Side-chain changes in a minibinder against LptC

The target is the LPS export ABC transporter protein LptC.

Target sequence: MKFSRLYDTKSIAAIYLVAMFFSCANNANEVKELFASKNLPIGVVKNFRHMYKDTEQVSSKLESSLMKDFSNREHPYNEFPEGIKIITYKNKGKDSVTITGDYALSYLKTQISEIKGHVVIVNHTDGTQLETDQLFWDETTNYFFSEKKFILTSETNTILGVGFESKQDLTEFLAKKMTGEVETIEE

Starting binder sequence: GKHWITATPEDDGKDYTLLIKDGKKYVKISKNGEEAEFVPFEDLSEELKEKAISLFLSYIYYQ

Here is the predicted structure of the unmutated complex.
């Protein structure tokens, strides 16, 4: 029943405010759509495989059952939510290292990769094996590092520890904190 | 160096291979392992260019 006293003036202002709000809501919908597109990959690829060969040597292979391409992000990356297998080669293919893990992120600008979940690295030349829950790989320096626990198994011993750094072929391995060592059979 | 990137999108059942060689990009499209040729990216139809971009953008742009 207070219908007539201020309705025209306040209704006109409310209508303008609602109209401005609807106009802002349309802009907010554009912003939400932009955020949705930024939260979604620009590509989803099944049975992804990438092989690289330089001018003198192979090189590498990367395989994954699913790759999500987030290269539209401010920090562009590829996501491998179903796991990853990487093989790197040296010495005309005679030396190789494999890396497997349950999940990976590969950052395109910095060339840092994170691999996590049952991470296993094997140098097939000498049989050295590294097991950990998380691996960071700096592809510009060919360096591995992590703050997580690890098991390093070689022909001569098995080392347990927390935190490590090494070259990507597991040479120059540095344990940050060794927590155990078991020597293998040596005569 | 050379890059070969292979992808199989769910929607058409074809295998797409991107070859990057000497800064040039080529695409091969095959079905059921049938023989196919690499075609320069710029010679693809607009539909196939859009498809290749959707599959390989991070490699087209950052490789």
């Amino acid at each position: 029943m207070k219908f007539s006293r201020l309705y025209d003036t306040k209704s006109i202002a409310a209508i303008y405010l609602v109209a401005m709000f609807f106009s802002c809501a349309n802009n907010a919908n554009e912003v939400k759509e932009l955020f949705a597109s930024k939260n979604l990959p620009i590509g989803v690829v099944k049975n992804f495989r990438h092989m690289y060969k330089d001018t003198e040597q192979v090189s590498s292979k990367l395989e994954s059952s699913l790759m999500k391409d987030f290269s539209n992000r401010e920090h562009p990356y590829n996501e491998f939510p179903e796991g990853i297998k990487i093989i790197t080669y040296k010495n005309k293919g005679k030396d190789s290292v494999t890396i497997t893990g349950d999940y990976a992120l590969s950052y395109l600008k910095t060339q840092i990769s994170e691999i996590k979940g049952h991470v296993v690295i094997v140098n097939h030349t000498d049989g050295t094996q590294l097991e950990t829950d998380q691996l960071f790989w700096d592809e510009t320096t060919n360096y591995f590092f992590s703050e997580k626990k690890f098991i390093l198994t070689s022909e001569t011993n098995t080392i347990l520890g927390v935190g490590f750094e090494s070259k990507q072929d597991l040479t120059e391995f540095l344990a940050k904190k060794m927590t155990g060592e078991v020597e293998t059979i040596e005569e | 160096g050379k890059h070969w990137i292979t992808a199989t999108p769910e929607d058409d059942g074809k295998d797409y291979t991107l070859l990057i060689k000497d800064g040039k990009k080529y695409v091969k499209i095959s079905k059921n392992g049938e023989e196919a040729e690499f075609v320069p990216f710029e010679d693809l139809s607009e539909e196939l260019k859009e498809k290749a971009i959707s599959l390989f953008l991070s490699y087209i742009y950052y490789q």

All structures and binding effects described here are computed, and only experiments could confirm them.

1. The first round tests Ile5Glu in the binder's first strand, where isoleucine rests against the target's Phe48 and His50. Once Ile5Glu is introduced, the predicted interaction stays about as strong as for the starting design. The binder, however, sits differently, with Glu5 just grazing target Val182 and Thr184. The tie therefore says little about whether a charge suits the original aromatic patch, and the mutation is not kept.

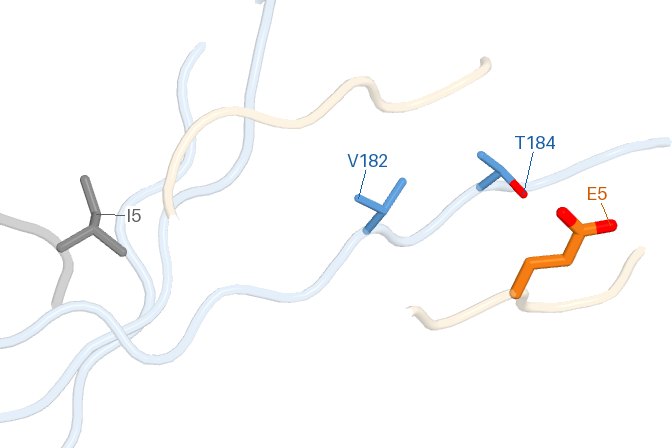
Ile5Glu near target Val182 and Thr184, with the old binder overlaid on the new pose, the old side chain gray, the new one orange and target residues blue. Only one of the repeated predictions is pictured each time, with dashes for its possible hydrogen bonds; the discussion ignores those that don't recur across predictions.

2. Leu55Ala shortens a side chain in the binder's helix that lightly touches target Val45. This mutation is expected to lower affinity sharply, and it is dropped. The variant cannot be placed reliably on the target. A methyl group may be too small to fill the space between the helix and Val45, or to support the binder's own fold.

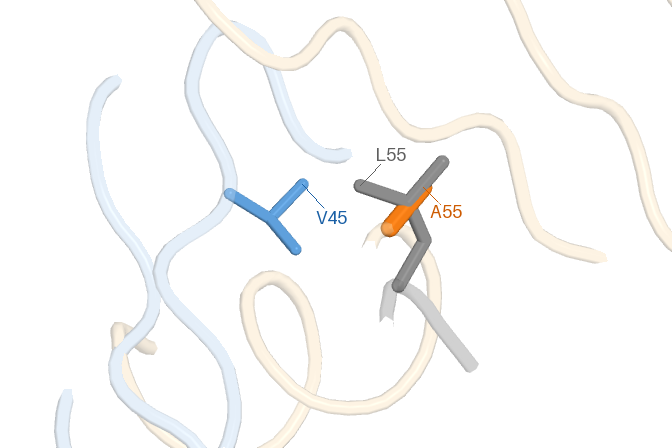
Leu55Ala beside target Val45, with the variant overlaid on the earlier pose.

3. Ser54His+Leu55Asn changes neighbouring helix residues: the serine brushes target Ile42 and Gly43, and the leucine brushes Val45. The binder bearing this pair is predicted to fall far short of the starting design, which remains the best design so far. No dependable binding arrangement emerges. Polar asparagine may be a poor substitute for a hydrophobic side chain, but the bulkier histidine could also be responsible.

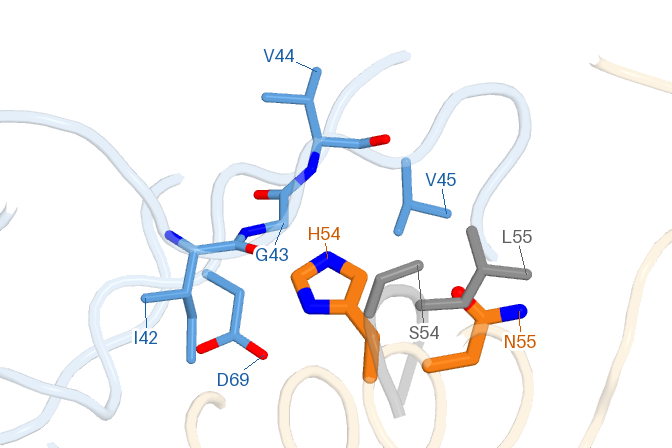
Ser54His+Leu55Asn overlaid on the earlier pose, with target Ile42, Gly43, Val44, Val45 and Asp69.

4. Ile5Met replaces the strand isoleucine that lies against target Phe48 and His50. With Ile5Met in place, modelled binding is weaker than for the best design so far, so isoleucine stays. The variant's position on the target is uncertain. Neither methionine nor glutamate clearly preserves the original arrangement, which suggests that isoleucine's β-branched, strand-favouring shape matters alongside its hydrophobicity.

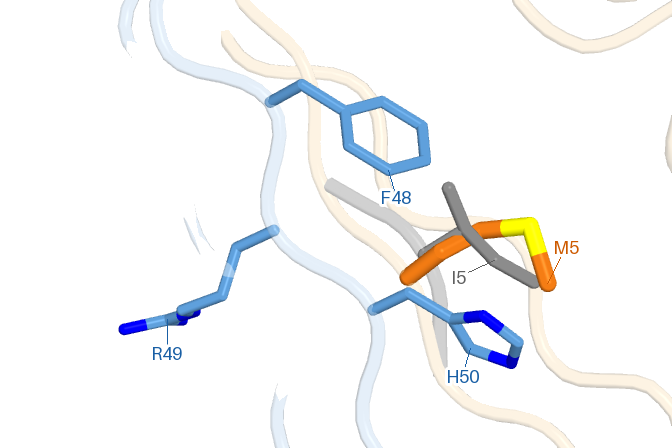
Ile5Met overlaid on the earlier pose, with target Phe48, Arg49 and His50.

5. Ala7Thr+Tyr62Asn alters a strand alanine that contacts target Val45 and a helix tyrosine that lies against target Ser71, Pro76 and Leu108. In this variant, interaction with the target is predicted to be disfavoured, and neither mutation is kept. The complex is too uncertain for new contacts to be read. Losing the broad aromatic ring or crowding Val45 could each be costly, and this round cannot separate them.

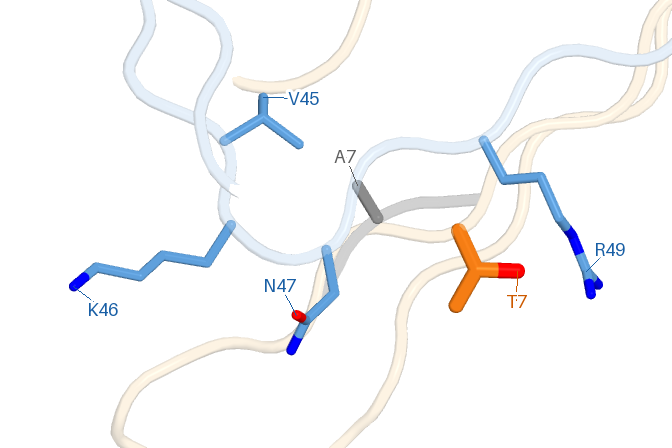
Ala7Thr overlaid on the earlier pose, with target Val45, Lys46, Asn47 and Arg49.

6. Gly1Gln+Ala7Ile enlarges the binder's first residue, which skims target Tyr52 through Thr55, and the alanine facing target Val45. Once both mutations are introduced, the computed strength of the interaction is essentially unchanged, and the starting design stands. The binder docks differently, with Gln1 lightly touching target Ile185 through Glu187 and Ile7 forming a backbone hydrogen bond to target Gly180. The result thus does not show that isoleucine fits the site alanine occupied.

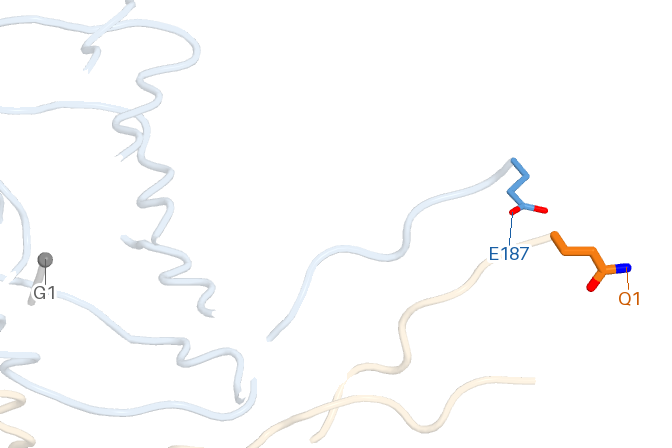
Gly1Gln near target Glu187, with the old binder overlaid on the new pose.

7. Thr6Met changes a strand residue whose backbone hydrogen-bonds to that of target Arg49. The mutation is expected to leave affinity about the same and is not carried forward. Met6 keeps the bond and also lies against Arg49, with no evident benefit. This position probably contributes mainly through backbone pairing, which many side chains allow.

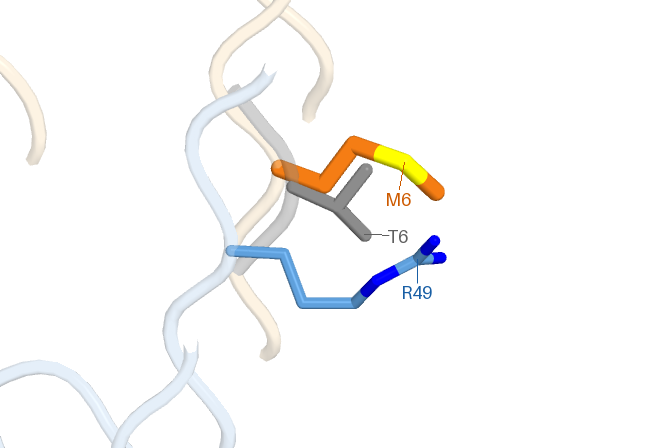
Thr6Met beside target Arg49.

8. Leu57Ser replaces a helix leucine that leans on target Ile42. The binder bearing Leu57Ser is predicted to outperform the best design so far by a wide margin, and takes its place. Ser57 still contacts Ile42 and adds a hydrogen bond to target Ser71, while binder Ser58 now reaches target Leu108. A small hydroxyl side chain likely suits this partly polar surface and lets the helix settle more snugly.

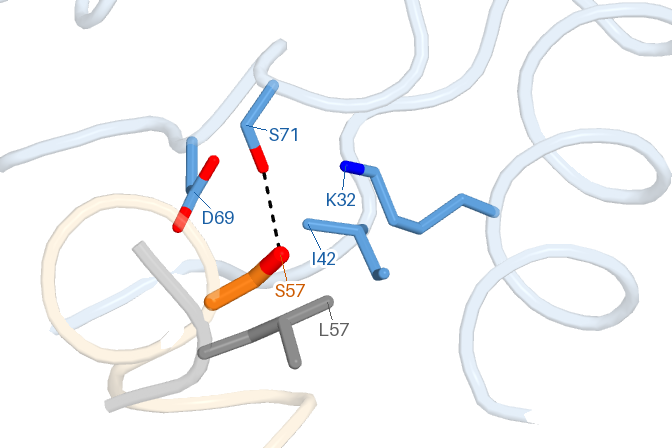
Leu57Ser with target Lys32, Ile42, Asp69 and Ser71.

9. Lys2Glu+Thr6Gln changes two strand residues that pair with the backbones of target Lys53 and Arg49, respectively. With both in place, predicted binding is stronger than for the best design so far, and they join Leu57Ser. The backbone bonds persist and no new contact appears, so the contacts do not explain the gain. Swapping a positive charge for a negative one near Lys53 may help, but neither mutation is tested alone.

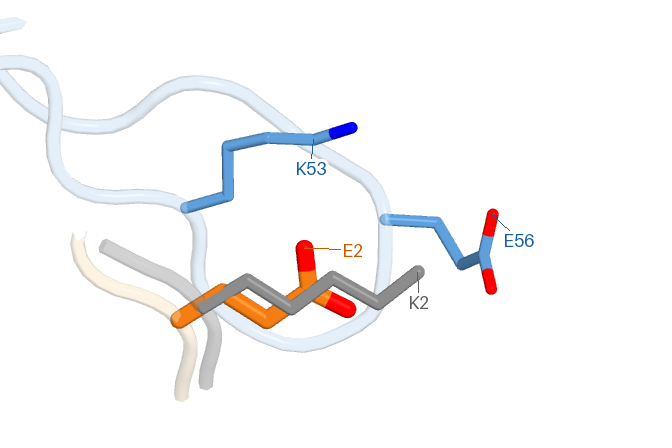
Lys2Glu with target Lys53 and Glu56.

10. Gly1Ile+Tyr59Arg alters the terminal glycine, in glancing contact with target Tyr52 through Asp54, and a helix tyrosine that covers target Phe48 and His50. For this variant, the modelled interaction is strongly disfavoured, and the pair is discarded. No trustworthy placement is found. Flexible, charged arginine plausibly cannot replace a ring on this aromatic patch, although the isoleucine may contribute to the loss.

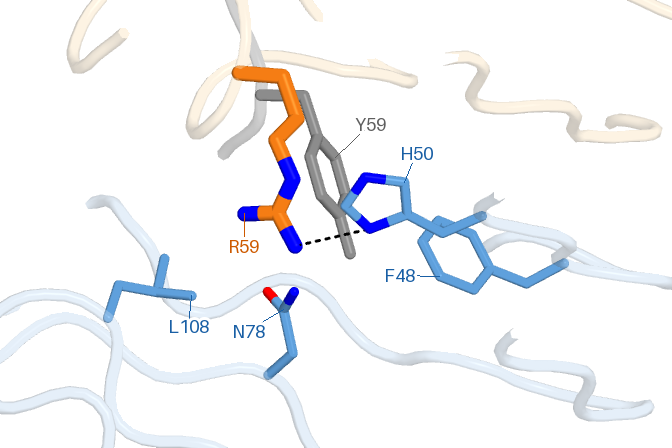
Tyr59Arg with target Phe48, His50, Asn78 and Leu108.

11. His3Val replaces a strand histidine that hydrogen-bonds to target His50 and nestles against both His50 and Tyr52. Once His3Val is introduced, the predicted interaction weakens greatly, so histidine is retained. Val3 touches both target rings but lacks the hydrogen bond, and binder Ser58 loses contact with target Leu108. Nonpolar contact alone seems insufficient here, perhaps because the hydrogen bond helps orient the whole binder.

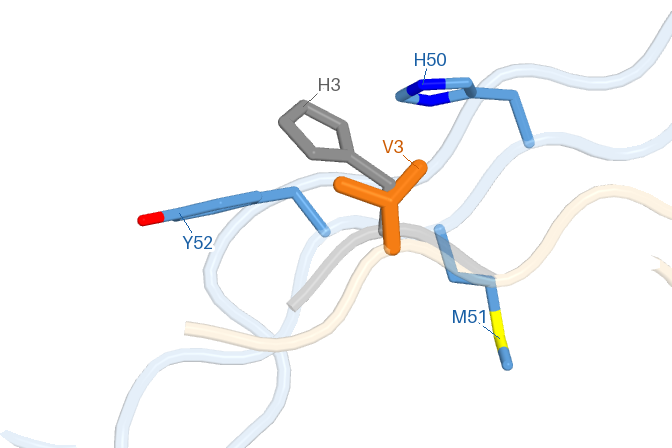
His3Val with target His50, Met51 and Tyr52.

12. Ser57Glu changes the helix serine that contacts target Ile42 and hydrogen-bonds to target Ser71. This mutation is expected to lower affinity and is set aside. Glu57 keeps the Ile42 contact without the Ser71 bond, and binder Ser58 loses a hydrogen bond to target Asp69 and its contact with Leu108. A longer, negative side chain near Asp69 probably unsettles this stretch of helix.

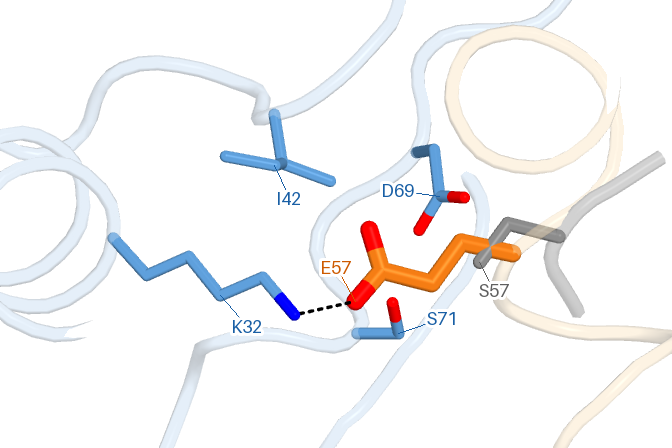
Ser57Glu with target Lys32, Ile42, Asp69 and Ser71.

13. Ser57Pro+Tyr62Asn replaces that same serine, beside target Ile42 and Ser71, and the tyrosine resting on target Ser71, Pro76 and Leu108. The binder bearing both is predicted to do far worse than the best design so far, and neither is kept. Pro57 contacts target Ile42 and Asp69 but makes no bond to Ser71, while Asn62 finds no lasting partner. Binder Ser58 also loses a hydrogen bond to target Asn78 and its Leu108 contact. Proline may distort the helix, and the missing ring may matter too: both rounds containing Tyr62Asn fare poorly, though neither isolates it.

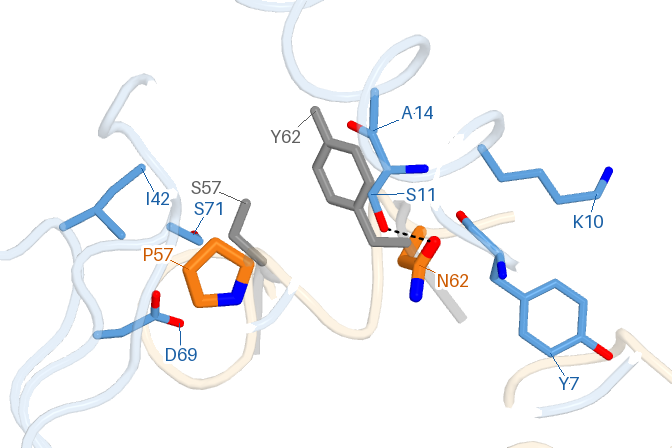
Ser57Pro+Tyr62Asn, with the old binder overlaid on the new pose, and target Tyr7, Lys10, Ser11, Ala14, Ile42, Asp69 and Ser71.

14. Leu55Val changes the helix leucine, which now grazes target Val45 and Met67. With Leu55Val in place, computed binding is stronger than for the best design so far, and the mutation is carried forward. Val55 sits firmly against Val45, and Glu10 in a binder loop gains a backbone hydrogen bond to target Val44. Taken with the alanine and asparagine variants, this suggests that the site needs hydrophobic bulk, with compact valine fitting better than leucine.

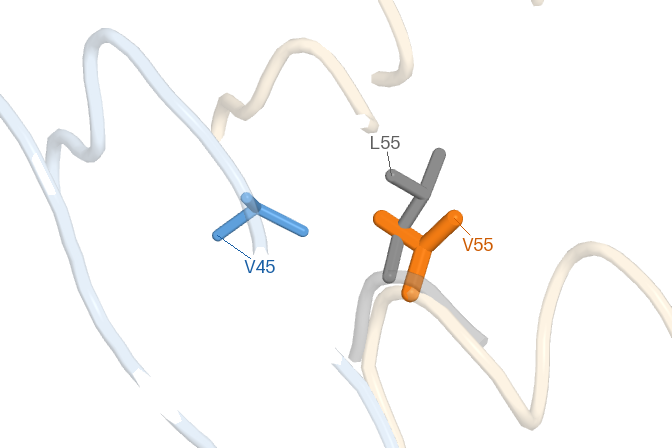
Leu55Val beside target Val45.

15. Ser57Asp replaces the serine that now touches target Ile42, hydrogen-bonds to Ser71 and makes a backbone hydrogen bond with Asp69. In this variant, interaction is predicted to be disfavoured, so serine stays. Asp57 preserves those contacts but brings its negative charge close to target Asp69, and binder Ser58 loses a hydrogen bond to that residue. Repulsion is the likely cause, consistent with the glutamate result.

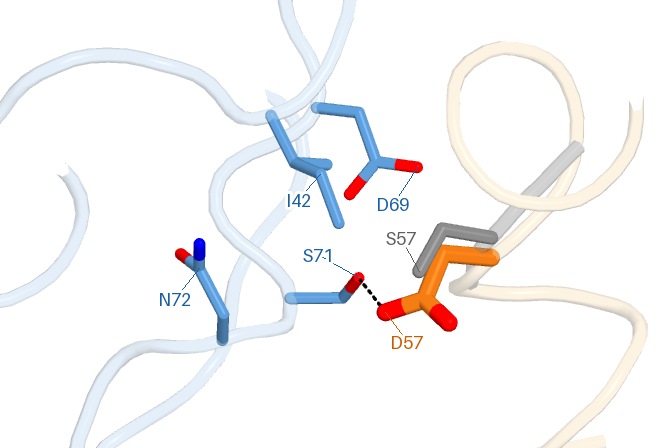
Ser57Asp with target Ile42, Asp69, Ser71 and Asn72.

The best design overall comes from round 14 and carries Lys2Glu+Thr6Gln+Leu55Val+Leu57Ser. It is predicted to bind far better than the starting design, and its interface is modelled with confidence.

Final binder sequence: GEHWIQATPEDDGKDYTLLIKDGKKYVKISKNGEEAEFVPFEDLSEELKEKAISVFSSYIYYQ

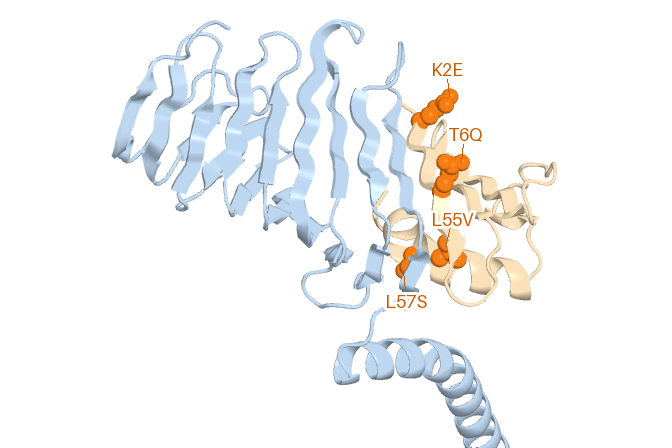
The whole final complex, with the target pale blue, the binder pale orange and the side chains that differ from the start as orange spheres.

The predictions favour a binder that pairs one strand with LptC and lays a helix alongside. Binder positions 2, 4, 6, 8 and 10 bond to the backbones of target Lys53, Met51, Arg49, Lys46 and Val44, respectively, with Glu2 and Gln6 favoured as a pair. The target's aromatic patch of Phe48, His50 and Tyr52 appears best served by a hydrogen-bonding histidine at binder position 3, a β-branched isoleucine at 5 and probably an aromatic ring at 59. Binder Trp4 covers target Met51, while small Ala7 and compact, hydrophobic Val55 meet target Val45.

Further along the binder's helix, the predictions favour a small, uncharged hydrogen-bonding residue at 57 for target Ser71, with Ser58 bonding to target Asp69 and Asn78. Binder Tyr62 is probably worth keeping against target Ser71, Pro76, Leu108 and Lys109. The changes to avoid are acidic or bulky side chains at 57, alanine at 55, methionine at 5 and loss of the hydrogen bond at 3. Replacing either of these helix tyrosines also looks risky, though that evidence comes only from paired mutations.